# Nanobody substitutions against a tyrosine–tRNA ligase domain

The target is the S4 RNA-binding domain of tyrosine–tRNA ligase from Streptococcus pneumoniae.

Target sequence: NNIVELLVSSGIVNSKRQAREDVQNGAIYVNGDRIQDLDYVLSDADKLENELTVIRRGKKKYFVLTY

Starting nanobody, numbered sequentially: AVQLQASGGGFVQPGGSLRLSCAASGFTASDGNMGWFRQAPGKEREFVSAIFGRAGVAYYADSVKGRFTISRDNSKNTVYLQMNSLRAEDTATYYCARWREGRGSFSLVDANADVWGQGTQVTVSS

The two are predicted to dock like this:
């Protein structure tokens, strides 16, 4: 799953069109790093201490996945 | 009973420091995810910082990164938020919370909080 598909399947964003727009506009951050590559795929490098990944959407919405 | 007791708020000038405490009772703080949220009048509650799991992985909202430090003292079952270089925009009621995140899916941090402490007021003004 690329970042666009992930944002939709997880419910962070409601549609693929909005997810592509958010990524392209620089509103999506993974562990504090802005992601603007529509084909980006989460990997083990995105796991903080092998325990979690944090996605921020916009300025204030934080979403956490715990492994 | 599971409870969180937040304290340490106060009035401080810009550039000052405060340390907030969140004492947990009825559960072991190191077994859960604990953190801080804040809400200014007329604004939505926002995430500030959290410490996750037994490993104690700290995470910070971008607005406070580099100025605030979260820590946990397991012997006192307490989480702390050291707030340095305070600014007027940090003025808010600060709440500590505990929550679980769903494994295998992303979830909004404050939507999963199941225990909230009472707020402690932080006011930054000259």
């Amino acid at each position: 799953n690329n970042i666009v598909e992930l944002l939709v399947s997880s419910g962070i964003v409601n549609s693929k069109r909005q997810a592509r727009e958010d990524v392209q506009n620089g509103a999506i951050y993974v562990n504090g790093d802005r992601i603007q590559d529509l084909d980006y795929v989460l990997s083990d490098a995105d796991k903080l201490e092998n325990e979690l990944t944090v996605i921020r959407r916009g300025k204030k919405k934080y979403f956490v996945l715990t492994y | 009973a599971v409870q969180l007791q937040a304290s340490g708020g106060g009035f401080v000038q810009p550039g000052g420091s405060l340390r907030l405490s969140c004492a947990a009772s009825g559960f072991t703080a190191s077994d859960g995810n604990m953190g801080w949220f804040r809400q200014a009048p007329g604004k939505e509650r926002e995430f500030v910082s959290a410490i996750f799991g037994r490993a104690g992985v700290a995470y910070y909202a971008d607005s406070v990164k580099g100025r605030f430090t979260i820590s946990r003292d397991n012997s006192k079952n307490t989480v702390y938020l050291q707030m340095n270089s305070l600014r007027a925009e940090d003025t808010a009621t600060y709440y500590c919370a505990r929550w679980r995140e769903g494994r295998g899916s992303f979830s909004l941090v404050d939507a999963n909080a199941d225990v909230w402490g009472q707020g402690t007021q932080v006011t930054v003004s000259s």

All structures and binding outcomes here are computed rather than measured.

## F106N and S107Y

Q: Are F106N and S107Y worth making in the binder's CDR3 loop?

A: Not for binding; little change is expected. F106 lies against a largely hydrophobic target patch including I12, F63 and L65. Asparagine gives up much of that packing but hydrogen-bonds to the backbone of target S10. Y107 keeps serine's backbone bond to target V64 and adds packing there. Gains may offset losses, and the starting sequence remains the working design.

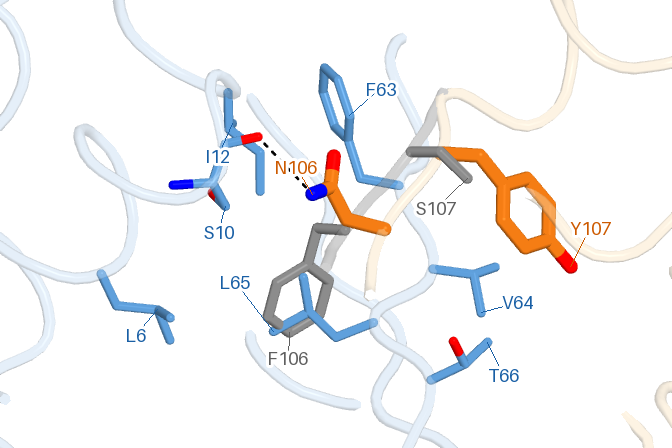
F106N and S107Y near target S10, I12 and F63 to T66, with old side chains gray, new ones orange and target residues blue. These views use one predicted model apiece and draw its polar contacts as dashes; the text counts only contacts that most of the models share.

## A55K, S105T and S107E

Q: How is binding affected by A55K, S105T and S107E?

A: Positively, in the prediction, and this mutant becomes the working design. In CDR2, where alanine only grazes target E51, lysine forms a salt bridge with it and hydrogen-bonds to the backbone of target E49.

CDR3 also shifts its contacts by one residue. T105 settles against target S10, I12, F63 and L65, where F106 used to sit. F106 takes over position 107's backbone bond to target V64, E107 rests on target F63, and L108 pairs with the backbone of target Y62. Either loop could account for the gain.

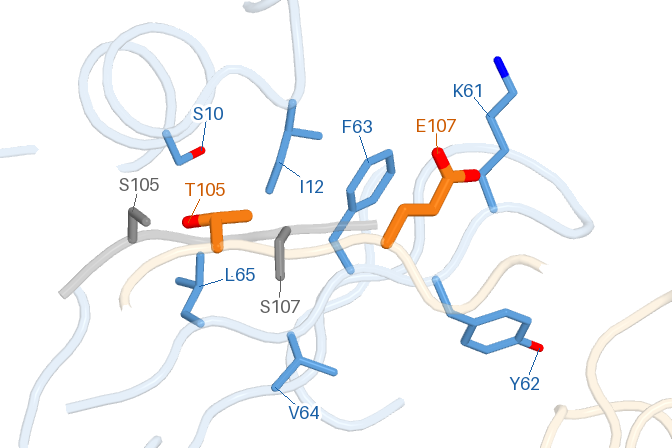
S105T and S107E beside target S10, I12 and K61 to L65.

## G104N and L108F

Q: What is the binding consequence of G104N with L108F?

A: Reduced binding is predicted. N104 preserves glycine's backbone bonds to target T66, while the larger F108 adds target V54 and F63 to its contacts. However, binder framework residues A61 and D62 lose contacts with target Y62, and the salt bridge to target K60 passes from binder E46 to E44. The ring may be nudging the framework aside.

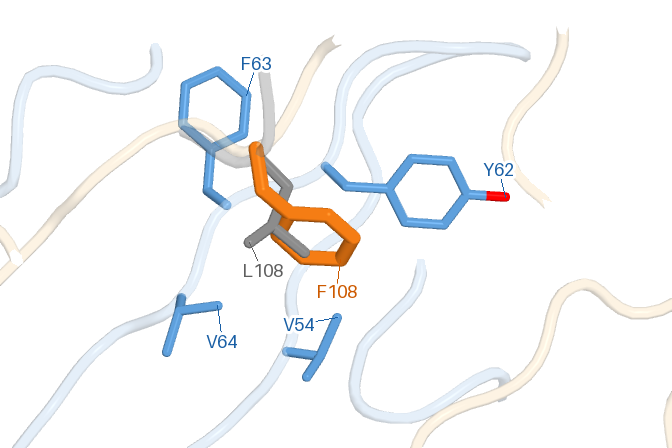
L108F among target V54, Y62, F63 and V64.

## G102Y and G104D

Q: Would G102Y with G104D be preferred over the working design?

A: No, the working design is predicted to bind better. Position 102 still only brushes target T66, and D104 keeps the backbone bonds to it, but binder F106 stops packing there. Replacing two flexible glycines may strain CDR3.

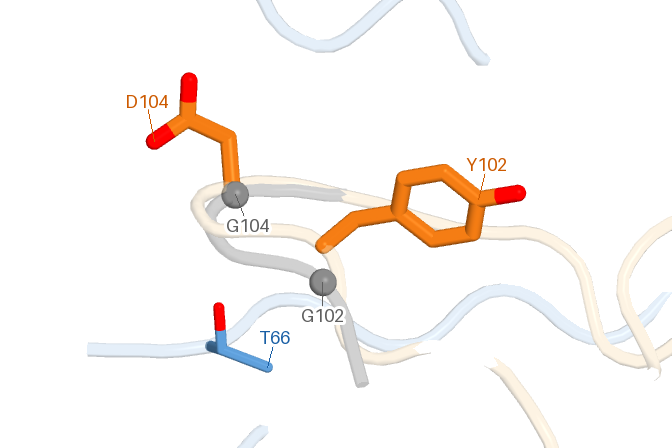
G102Y and G104D near target T66.

## G102P, F106R and L108F

Q: Is it worth combining G102P, F106R and L108F?

A: Probably not; binding is predicted to fall. P102 makes no lasting contact, and R106 keeps its backbone bond but loses the ring's packing on target V64 and T66. F108 again broadens its contacts while the framework loses some with target K60 and Y62. That repetition casts suspicion on L108F without isolating it.

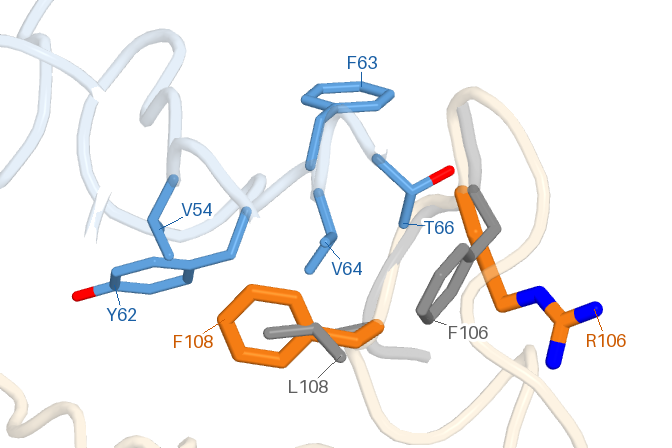
F106R and L108F with target V54, Y62, F63, V64 and T66.

## T105D and L108I

Q: How do T105D and L108I affect binding?

A: Negatively, by prediction. Aspartate loses threonine's packing on target S10, I12, F63 and L65, plausibly because burying a charge there is costly. I108 loses leucine's packing and its backbone bond to target Y62. Either substitution could be responsible.

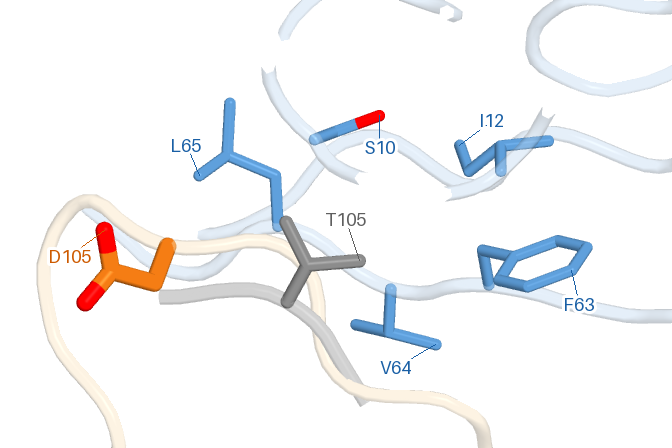
T105D beside target S10, I12 and F63 to L65.

## R100K

Q: What does R100K mean for binding?

A: Essentially unaltered binding is expected. Neither residue holds a contact with the target from this CDR3 position, and the positive charge is conserved. R100 stays.

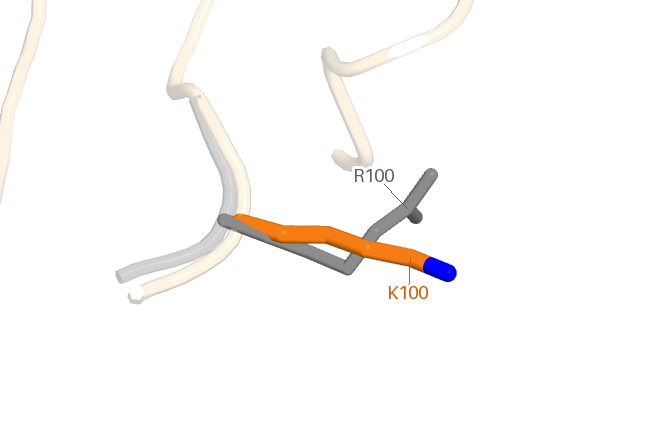
R100K, with no target residue close enough to draw.

## L108N

Q: Would L108N engage the target better than the working design?

A: No; neither has a predicted edge. Leucine packs against target Y62 and V64 and bonds to the Y62 backbone, whereas asparagine lies on target F63. Binder G104 loses its bonds to target T66. New packing by binder E46 and V57 may compensate, and L108 stays.

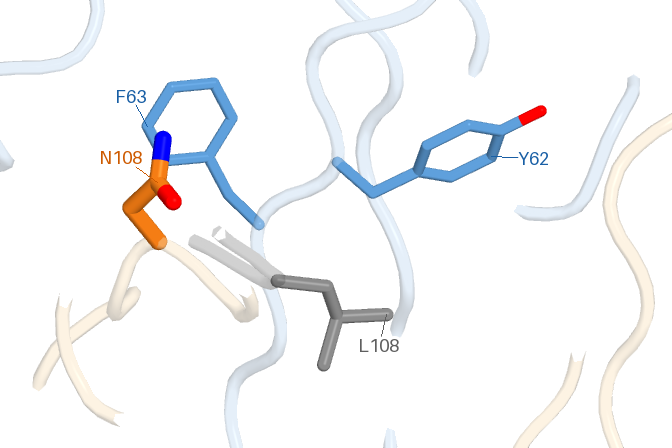
L108N near target Y62 and F63, with the old binder overlaid on the new pose.

## F52P

Q: Is F52P in CDR2 worth making?

A: Probably not; weaker binding is predicted. Proline touches target L52 and V64 just as phenylalanine does, but probably covers this hydrophobic surface less fully and may bend the backbone. Binder R54 and K55 gain backbone bonds to target E51, while binder T105 loses target L65.

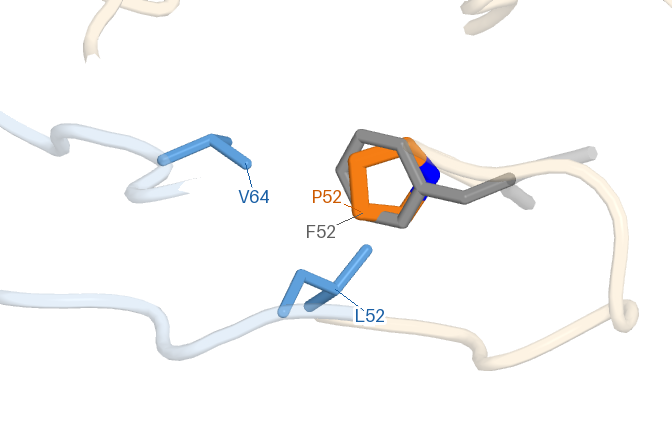
F52P against target L52 and V64.

## K55R

Q: How does binding respond to K55R?

A: Negatively, in the model. Arginine keeps the salt bridge with target E51 but loses the hydrogen bond to the backbone of target E49. Charge alone seems insufficient, and lysine's compact tip may fit better.

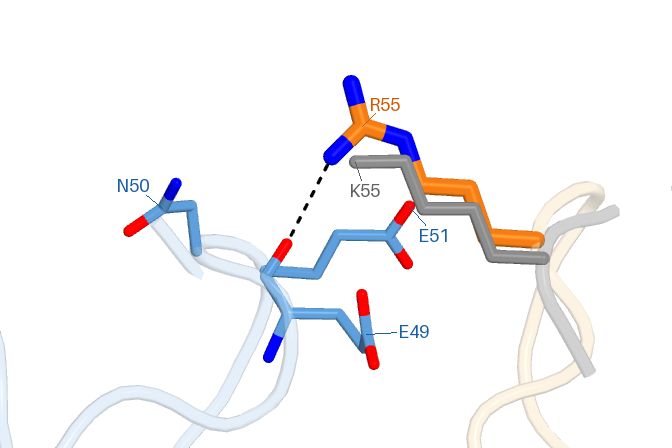
K55R beside target E49, N50 and E51.

## R103T

Q: What is the consequence of R103T for binding?

A: Little change is predicted. Both residues only skim target T66 from CDR3, so there is apparently little to lose or gain. R103 stays.

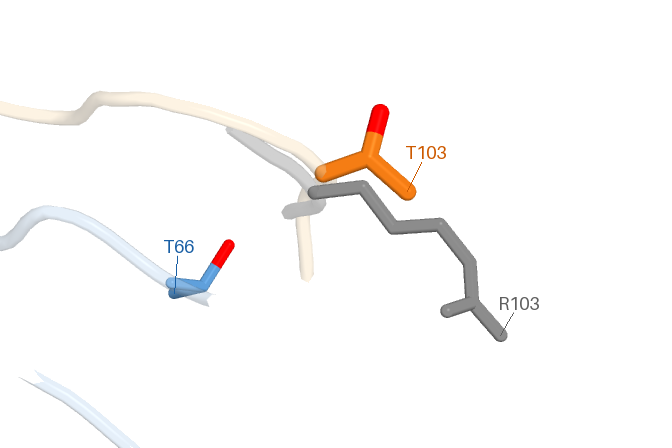
R103T near target T66.

## Y59P

Q: Would Y59P be preferred over the working design?

A: No, the working design has better computed binding. This CDR2 tyrosine packs against target N31, V54 and Y62 and hydrogen-bonds to the backbone of target G32. Proline, lacking both the aromatic ring and the hydroxyl, reaches only V54. Binder K55 also loses its bond to target E49.

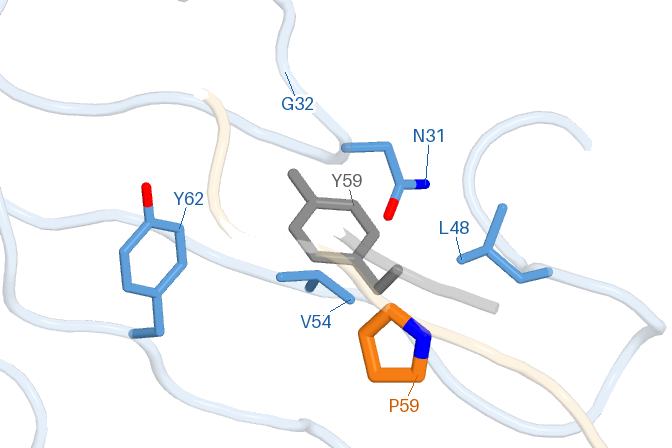
Y59P among target N31, G32, L48, V54 and Y62.

## G32Y

Q: Is G32Y in the binder's CDR1 worthwhile?

A: Probably, yes. A gain in binding is predicted, and Y32 joins the working design. Neither residue makes a stable target contact, so the contacts do not explain the gain. Replacing glycine might steady the loop.

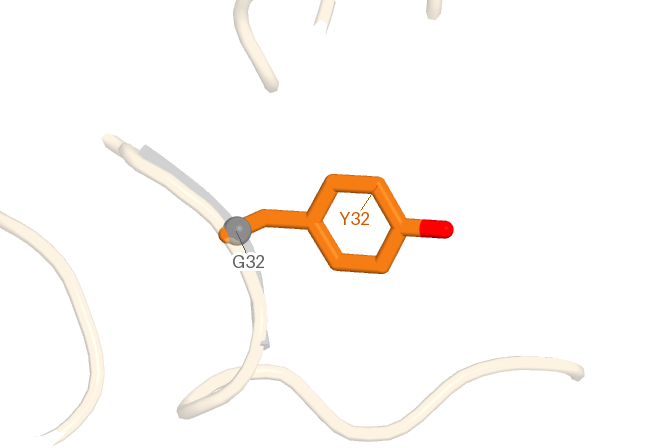
Binder G32Y, with no target residue near enough to show.

## V57Y

Q: How is binding affected by V57Y in CDR2?

A: Very negatively, according to the prediction. Valine rests against target E49, whereas tyrosine lies on target L48. Binder Y59 loses both its own packing on that leucine and its bond to target G32, suggesting that the new ring crowds it out.

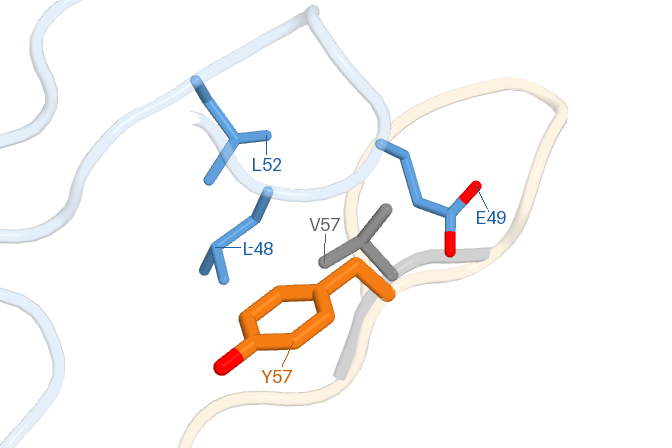
V57Y near target L48, E49 and L52.

## G53K

Q: What does G53K in CDR2 do to binding?

A: Enhanced binding is predicted, and K53 is carried forward. Glycine has no lasting contact, and lysine only grazes target E51. Longer-range attraction to this acidic loop is a possible reason, though no salt bridge appears.

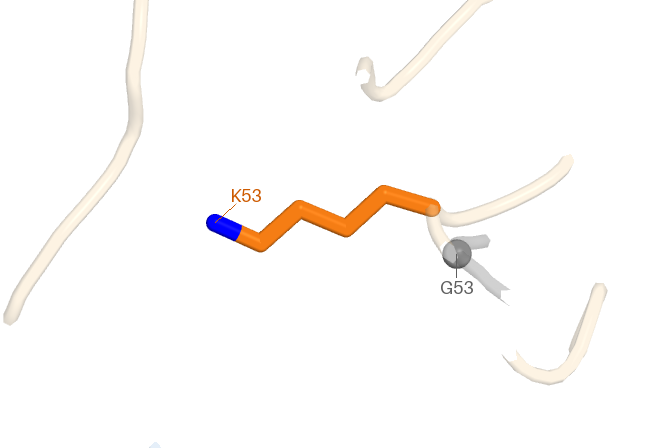
G53K, with no target residue within drawing range.

## K55H and Y59A

Q: Would K55H with Y59A be preferred for engaging the target?

A: No, the working design is predicted to bind far better. Histidine trades lysine's bond to the target E49 backbone for one to E51. Alanine loses tyrosine's broad packing and its bond to target G32, scarcely reaching target V54. Given K55R and Y59P, both substitutions may contribute.

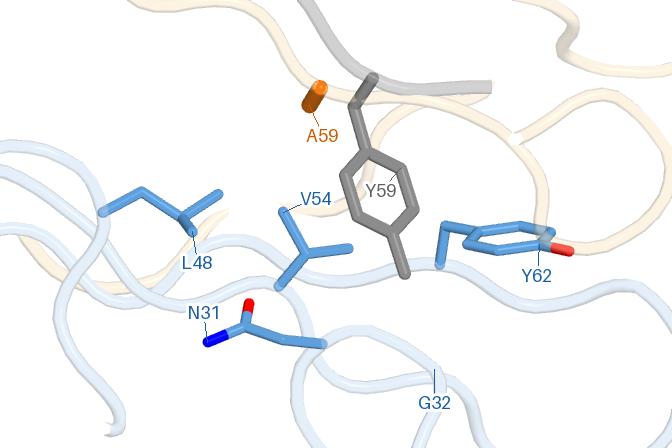
Y59A among target N31, G32, L48, V54 and Y62.

## R54G

Q: Is R54G in CDR2 worth it?

A: Not for binding; no real change is expected. Arginine has no stable contact to lose, and glycine merely brushes target E51. Binder K55 gains contacts with target E49 and E51 without evident benefit, so R54 stays.

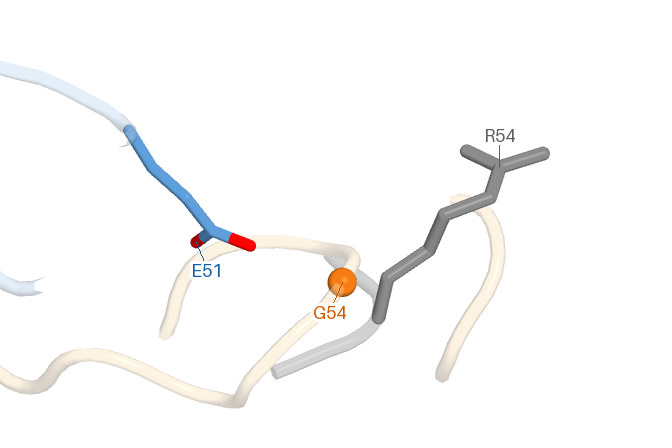
R54G near target E51.

## G102L and T105V

Q: How do G102L and T105V affect binding?

A: Positively, by prediction, and both are kept. Valine resembles threonine in shape and touches the same target S10, I12 and L65, but its methyl may suit this greasy patch better than a hydroxyl. L102 loses glycine's faint contact with target T66, and binder D62 gains packing on target R56. Neither substitution can be credited alone.

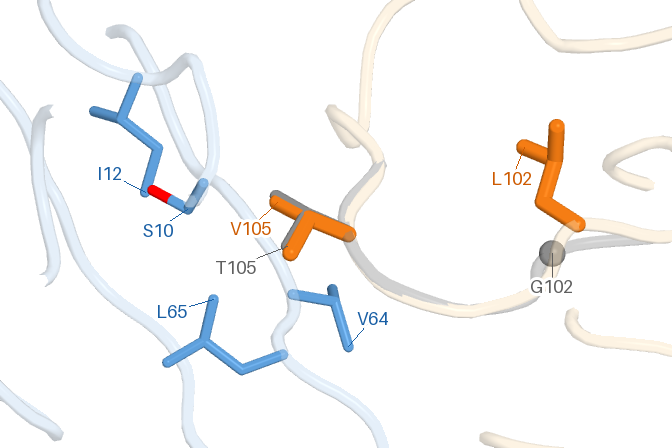
G102L and T105V with target S10, I12, V64 and L65.

## The resulting design

The best design carries G32Y, G53K, A55K, G102L, S105V and S107E. It is predicted to bind far better than the start, with a confidently modelled interface.

Final sequence: AVQLQASGGGFVQPGGSLRLSCAASGFTASDYNMGWFRQAPGKEREFVSAIFKRKGVAYYADSVKGRFTISRDNSKNTVYLQMNSLRAEDTATYYCARWRELRGVFELVDANADVWGQGTQVTVSS

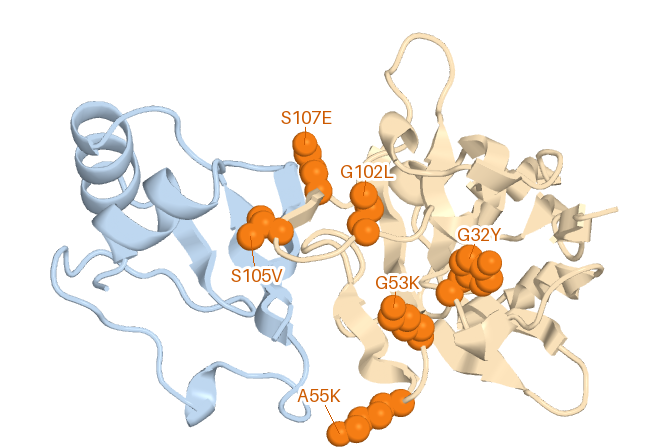
The final complex, with the target pale blue, the binder pale orange and substituted side chains as orange spheres.

## What this target wants

The predictions favor a CDR3 that pairs backbone to backbone with the target's strand, joining binder G104, F106 and L108 to target T66, V64 and Y62. A compact, uncharged residue at binder 105 suits the patch around target I12 and L65.

In CDR2, they favor phenylalanine at 52 for hydrophobic packing, tyrosine at 59 for packing and a hydrogen bond, a small valine at 57, and lysines at 53 and 55 toward the target's acidic loop. The framework supplies the opposite charges, with E46 and D62 meeting target K60 and R56, while its F47 and A61 rest on target Y62. Binder Y32 appears to help indirectly.

The predictions disfavor proline at binder 52 or 59, a bulky tyrosine at 57 and arginine at 55. Alanine at 59, aspartate at 105 and phenylalanine at 108 also look risky, although each appears only alongside other substitutions.